User: The target is the dinitrogenase iron-molybdenum cofactor biosynthesis domain-containing protein from Methanocella.

Target sequence: MTRLAAPVSSPEGPGSTVSDHFAMSEDFAILEAEGDRIVSIEFAHNEKADDTKAAEFIADKGVEVVLAGRIGSCMTRIFHERGIKIFCGAEGTVEEAFKQYVAGRLMEVSPNPYQL

Starting binder: DNNLSFDEYMELIAGVMGYTFRQIIRKIRAGQLDLATARRFIRLAVYNAFEDNEEVTPELRDRFAEEYWEMFEDAILEVLEENQ

The two are predicted to dock like this:
Amino acid sequence: MTRLAAPVSSPEGPGSTVSDHFAMSEDFAILEAEGDRIVSIEFAHNEKADDTKAAEFIADKGVEVVLAGRIGSCMTRIFHERGIKIFCGAEGTVEEAFKQYVAGRLMEVSPNPYQL
Amino acid sequence: DNNLSFDEYMELIAGVMGYTFRQIIRKIRAGQLDLATARRFIRLAVYNAFEDNEEVTPELRDRFAEEYWEMFEDAILEVLEENQ
Repeated sequence: MTRLAAPVSSPEGPGSTVSDHFAMSEDFAILEAEGDRIVSIEFAHNEKADDTKAAEFIADKGVEVVLAGRIGSCMTRIFHERGIKIFCGAEGTVEEAFKQYVAGRLMEVSPNPYQL
Repeated sequence: DNNLSFDEYMELIAGVMGYTFRQIIRKIRAGQLDLATARRFIRLAVYNAFEDNEEVTPELRDRFAEEYWEMFEDAILEVLEENQ
């Protein structure tokens, strides 16, 4: 069983659209999955305060994986510090994003996005 | 005053782009990626790197992505052909 999170534009079940702007989203789908199947979807709401608080809120749900469209370095750092893997480039609904993840078609975010 | 040149921005994200390139190659060898998705990964990696930077416009991000794509394209095509 794998727990995943994805930001959504509005909580409408498996057909909820993944939000393109992770940091601006106040609603999140929390998925429980077995292999290539979604077992359950729940929604969590967090009044946006800043990127740090949003990332901590998601991390406190005990998710192992985050699915996103785009994601900035601030939230990335927090998720990686908590051992959460991030896959971005998700498009469409939560259900479609999960299928993209299972198929290996999402990009895993670099653990060190700024190396000089 | 912290304005970087085009080349300085390219160097700033070189680590991320190298990681992204290695991921692309690994996924192609696993049969998981095609050319169009590989190109999309390059653009996405650039956009993510500058997501929090208002000074780097979408036009500049697209220019960075094109430069990195041109740098990686031949190697990506070679690996795709090997996996056919």

Expert: All structures and binding changes here are computed predictions, not observations.

User: Is predicted binding tighter or looser after mutating the binder's lysine 27 to glutamate, glutamine 32 to isoleucine, phenylalanine 41 to lysine and glutamate 51 to threonine?

Expert: Far looser, and the variant cannot be placed reliably. In the parent, Phe41 lies against the target's Arg105, Leu106 and Met107, Lys27 hydrogen-bonds to the Gly104 backbone, and Glu51 forms a salt bridge with Arg70. Disturbing any of these could be responsible.

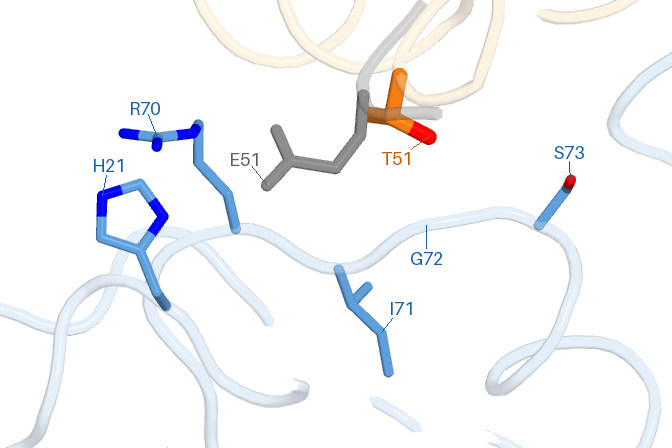
Glutamate 51 to threonine, overlaid on the parent's pose near target Arg70, with the old side chain gray, the new orange and target residues blue. The close-ups each come from a single predicted structure, whose polar contacts are dashed; some don't hold up in repeat predictions, and the text doesn't count them.

User: Do valine 16 to tryptophan, lysine 27 to glutamine, alanine 49 to tyrosine and aspartate 52 to asparagine make a better binder?

Expert: No, a worse one is predicted. Trp16 and Gln27 preserve their predecessors' contacts, but positions 49 and 52 lose hydrogen bonds to the target's Tyr114 and Ser73, which may contribute.

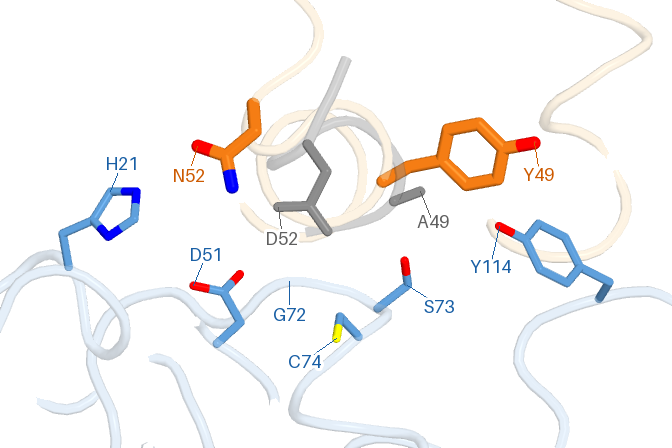
Aspartate 52 to asparagine and alanine 49 to tyrosine, with target Asp51, Ser73 and Tyr114.

User: With glycine 15 to histidine and tyrosine 19 to lysine, does the variant bind less well than the parent?

Expert: No, about as well in the model. His15 grazes the target's Pro113, while Lys19 only brushes Ser110 and Pro111, where tyrosine rested. That lost packing has no evident cost, and the starting design remains the parent.

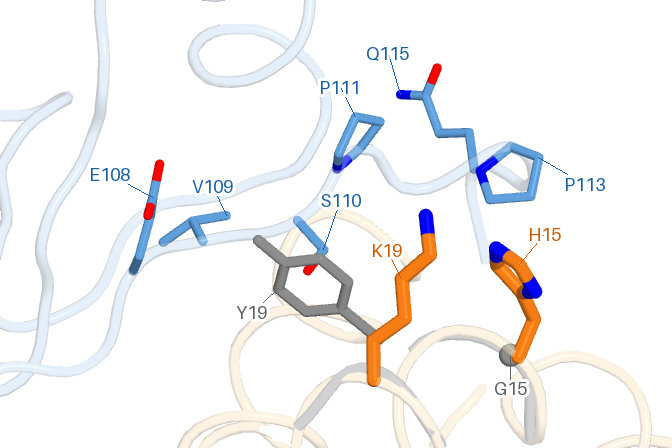
Tyrosine 19 to lysine and glycine 15 to histidine, with target Ser110, Pro111 and Pro113.

User: Tighter or looser after glutamate 11 to glutamine, tyrosine 19 to histidine, arginine 40 to histidine and glutamate 51 to asparagine?

Expert: Much looser, by prediction. His40 gives up arginine's bonds to the target's Gly89 and Glu91, His19 loses Pro111, and Asn51 trades the Arg70 salt bridge for a hydrogen bond. Their separate costs are unclear.

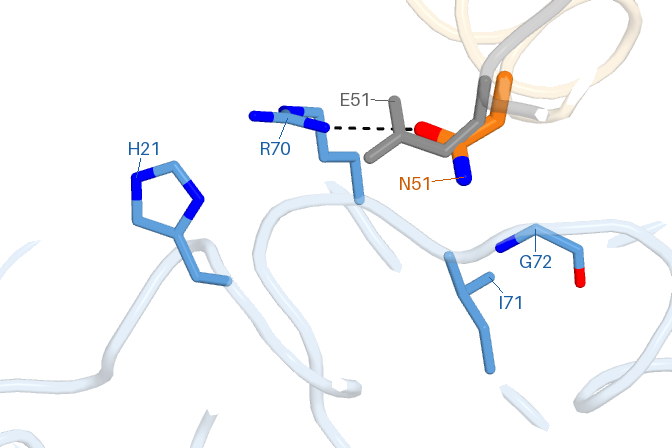
Glutamate 51 to asparagine, with target Arg70, Ile71 and Gly72.

User: Do tyrosine 19 to tryptophan and alanine 49 to threonine improve the binder?

Expert: Yes, predicted binding improves, and this becomes the parent. Trp19's larger ring covers the target from Glu108 through Pro111, while position 49 loses its backbone hydrogen bond to Tyr114. Broader packing is a plausible cause, though the mutations come together.

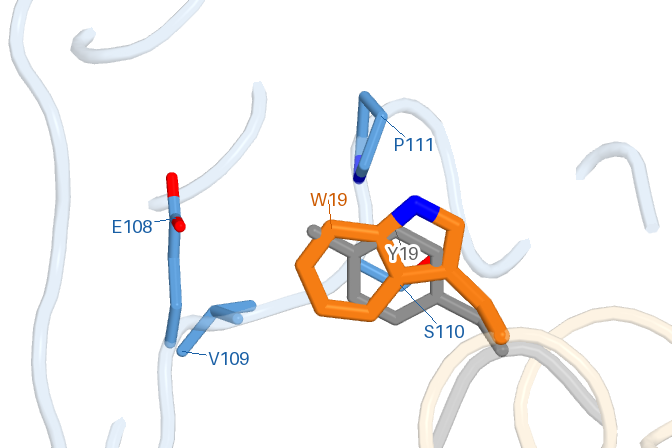
Tyrosine 19 to tryptophan, with target Glu108 through Pro111.

User: Does binding weaken with alanine 14 to glutamine, glycine 15 to serine, leucine 44 to isoleucine and glutamate 51 to tyrosine?

Expert: Yes, a large drop is predicted. Ile44 keeps the target's Met107 but loses Cys88. Tyr51 lies against Arg70 but lacks glutamate's salt bridge and its hydrogen bond to His21. Gln14 and Ser15 make no lasting contact.

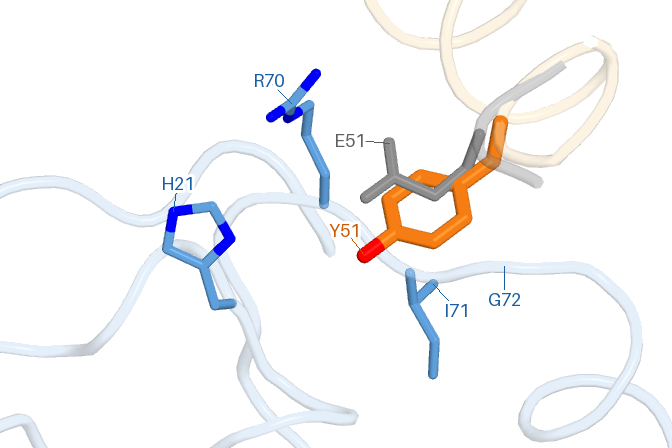
Glutamate 51 to tyrosine, with target His21 and Arg70.

User: Tighter or looser after threonine 37 to aspartate, alanine 45 to lysine, glutamate 51 to asparagine and aspartate 52 to serine?

Expert: Looser, the model says. Asp37 gains a salt bridge with the target's Arg105, and Lys45 reaches Leu116. But Asn51 lets go of Arg70, and the binder's Asn48 loses its hydrogen bond to Ile71, perhaps outweighing those gains.

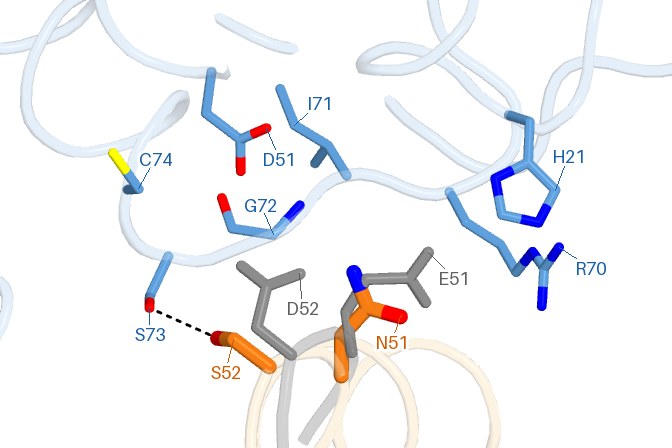
Glutamate 51 to asparagine and aspartate 52 to serine, with target Arg70 through Cys74.

User: Does tryptophan 19 to phenylalanine make a better binder?

Expert: No, it is predicted to be no different. Phe19 loses the target's Val109 but keeps Glu108, Ser110 and Pro111, so the smaller ring seems sufficient. Trp19 stays.

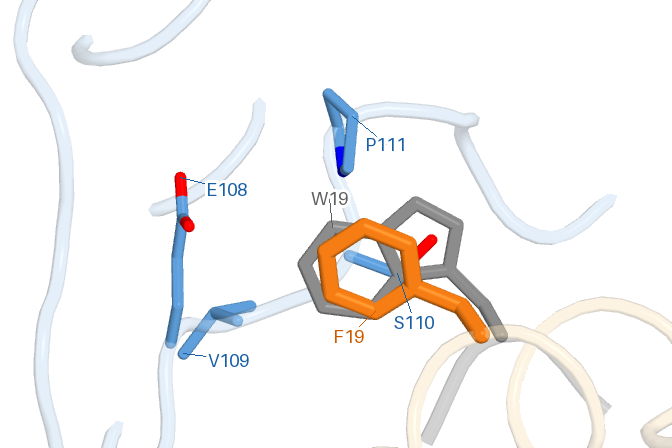
Tryptophan 19 to phenylalanine, with target Glu108 through Pro111.

User: Does the arginine 40 to glutamine variant bind less well?

Expert: No, about as well in the prediction. In this parent Arg40 only skims the target's Glu91, so little seems lost when glutamine makes no lasting contact. Arg40 stays.

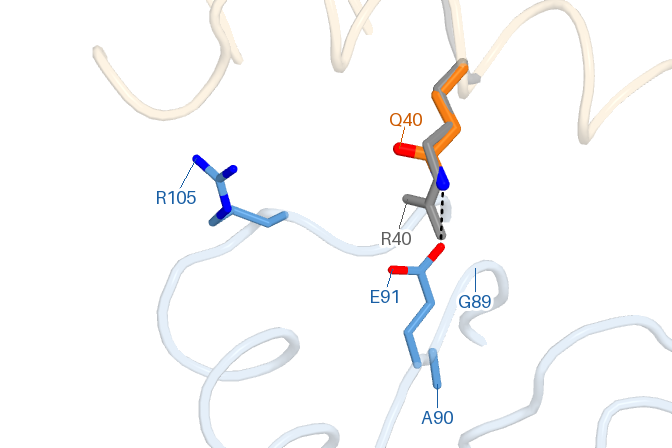
Arginine 40 to glutamine, with target Gly89 and Glu91.

User: Tighter or looser after glycine 15 to lysine?

Expert: Neither, really, as computed. Gly15 hardly meets the target's Leu116, and lysine finds no stable partner. The parent stands.

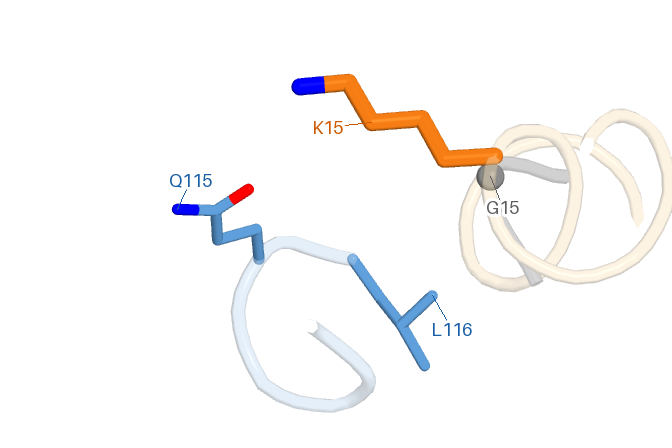
Glycine 15 to lysine, with target Gln115 and Leu116.

User: Do alanine 14 to glutamine and leucine 33 to histidine improve it?

Expert: No, predicted binding worsens. Gln14 stays clear of the target, and His33 brushes its Gly104 and Arg105 as leucine does. Contacts elsewhere are both gained and lost, leaving no clear explanation.

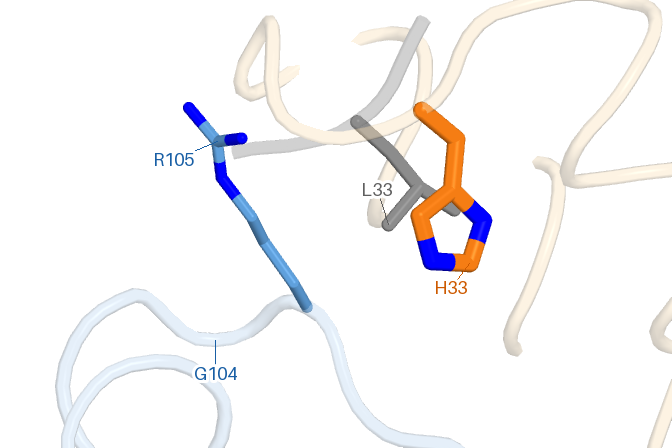
Leucine 33 to histidine, with target Gly104 and Arg105.

User: Does the threonine 37 to leucine variant bind less well?

Expert: No, it is predicted to bind better and becomes the parent. Threonine only grazes the target's Arg105, whereas leucine settles against it, probably using the nonpolar part of arginine's long side chain. The binder's Gln32 also gains contact with Ala103 and Gly104.

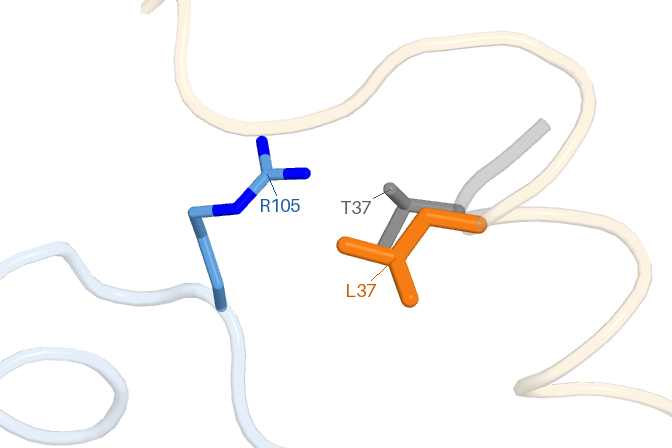
Threonine 37 to leucine, with target Arg105.

User: Tighter or looser after isoleucine 13 to phenylalanine, leucine 37 to phenylalanine, phenylalanine 41 to glutamate and leucine 44 to serine?

Expert: Far looser in the model, with no trustworthy placement. The parent's Phe41 and Leu44 cover the target's Met107 and nearby residues. Charged or small polar replacements probably suit that hydrophobic patch poorly, though the other mutations may contribute.

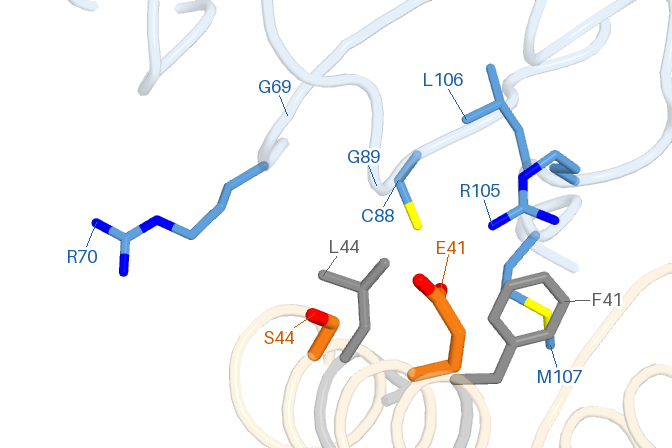
Phenylalanine 41 to glutamate and leucine 44 to serine, with target Cys88 and Arg105 through Met107.

User: Do glycine 15 to proline, leucine 33 to isoleucine, threonine 49 to tryptophan and asparagine 53 to aspartate make a better binder?

Expert: Yes, by prediction, and all are carried forward. Trp49 spreads over the target's Asn112, Pro113 and Tyr114, where threonine had no hold. Pro15 meets Pro113, and the binder's Leu12 engages Tyr114. Ile33 and Asp53 add no contacts, so enclosing this loop likely helps, though no mutation is isolated.

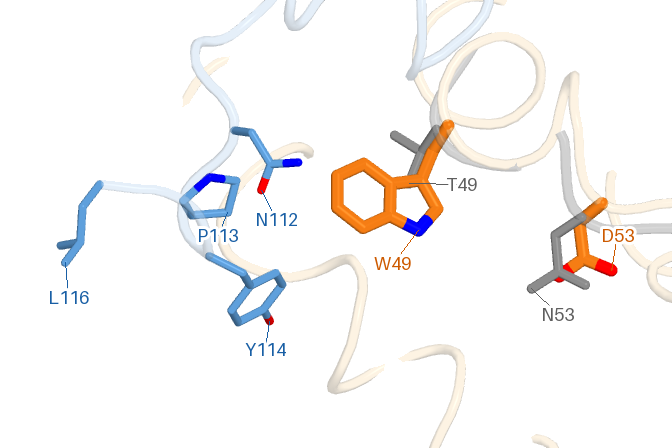
Threonine 49 to tryptophan and asparagine 53 to aspartate, with target Asn112 through Tyr114.

User: Does the glutamate 51 to proline variant bind less well?

Expert: Yes, less well in the model. Proline keeps the target's Gly72 but loses the Arg70 salt bridge. Every replacement here removes that charge pair and appears in a poorer variant, suggesting it matters, although proline also constrains the backbone.

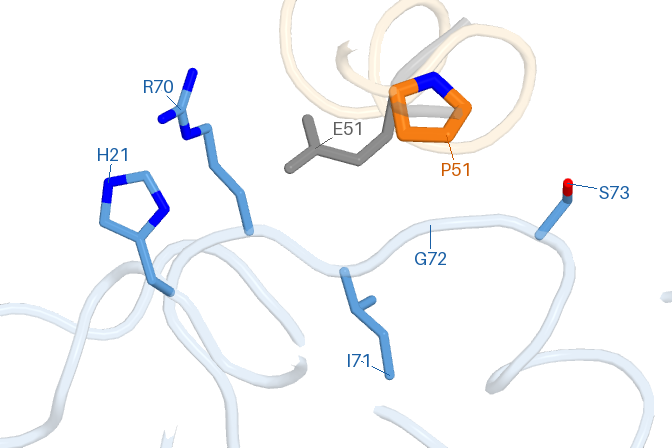
Glutamate 51 to proline, with target Arg70 and Gly72.

User: Tighter or looser after glutamine 23 to valine, arginine 40 to glutamine, phenylalanine 41 to tryptophan and alanine 45 to glutamate?

Expert: Much looser, as predicted. Val23 loses glutamine's contact with the target's Met107 and its hydrogen bond to the Glu108 backbone. Gln40 drops the bonds to Gly89 and Glu91 that arginine makes in this parent. Trp41 keeps phenylalanine's contacts, while Glu45 puts a charge beside hydrophobic Met107. Blame cannot be divided.

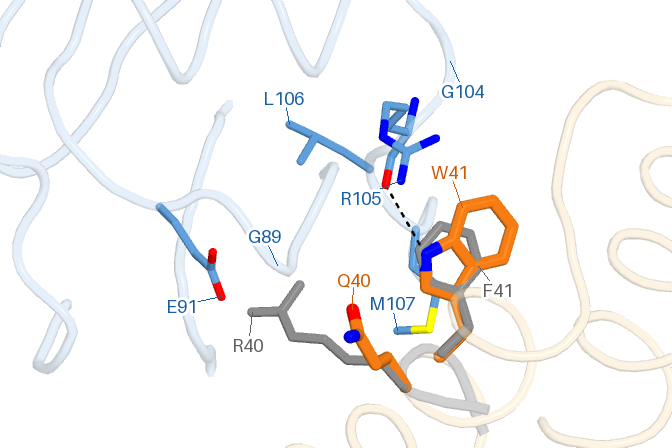
Phenylalanine 41 to tryptophan and arginine 40 to glutamine, with target Glu91 and Arg105 through Met107.

User: Which design is best overall?

Expert: The one carrying Pro15, Trp19, Ile33, Leu37, Trp49 and Asp53, predicted to bind far better than the start, with a confidently modelled interface: DNNLSFDEYMELIAPVMGWTFRQIIRKIRAGQIDLALARRFIRLAVYNWFEDDEEVTPELRDRFAEEYWEMFEDAILEVLEENQ

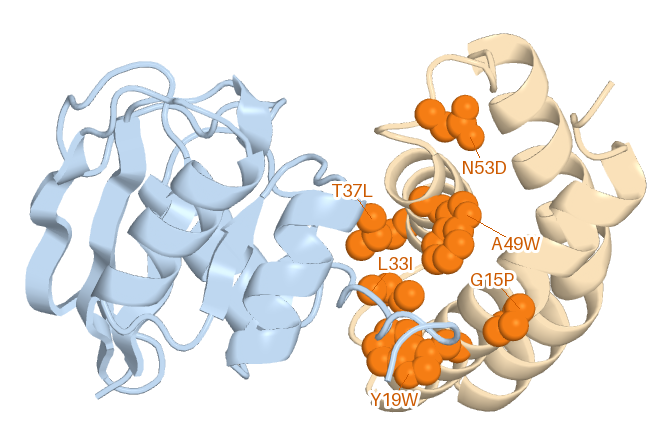
The final complex, with the target pale blue, the binder pale orange and mutated side chains as orange spheres.

User: What does this target want from a binder?

Expert: The predictions favor a hydrophobic center, with the binder's Phe41, Leu44 and Ala45 around the target's Met107, and Leu37 against Arg105. They also favor covering the target from Glu108 to Tyr114, using tryptophan or phenylalanine at binder position 19 and, less certainly, Pro15 and Trp49.

Around these, the best design keeps Glu51 paired with the target's Arg70, while its Gln23, Lys27 and Asn48 hydrogen-bond to the target backbone. Arg40 pairs with the target's Glu91, but was dispensable in a parent where that contact was faint.

The predictions argue against removing the acid at binder position 51 and, from combined mutations only, against charges at 41 or 45 and replacing Leu44 or Gln23.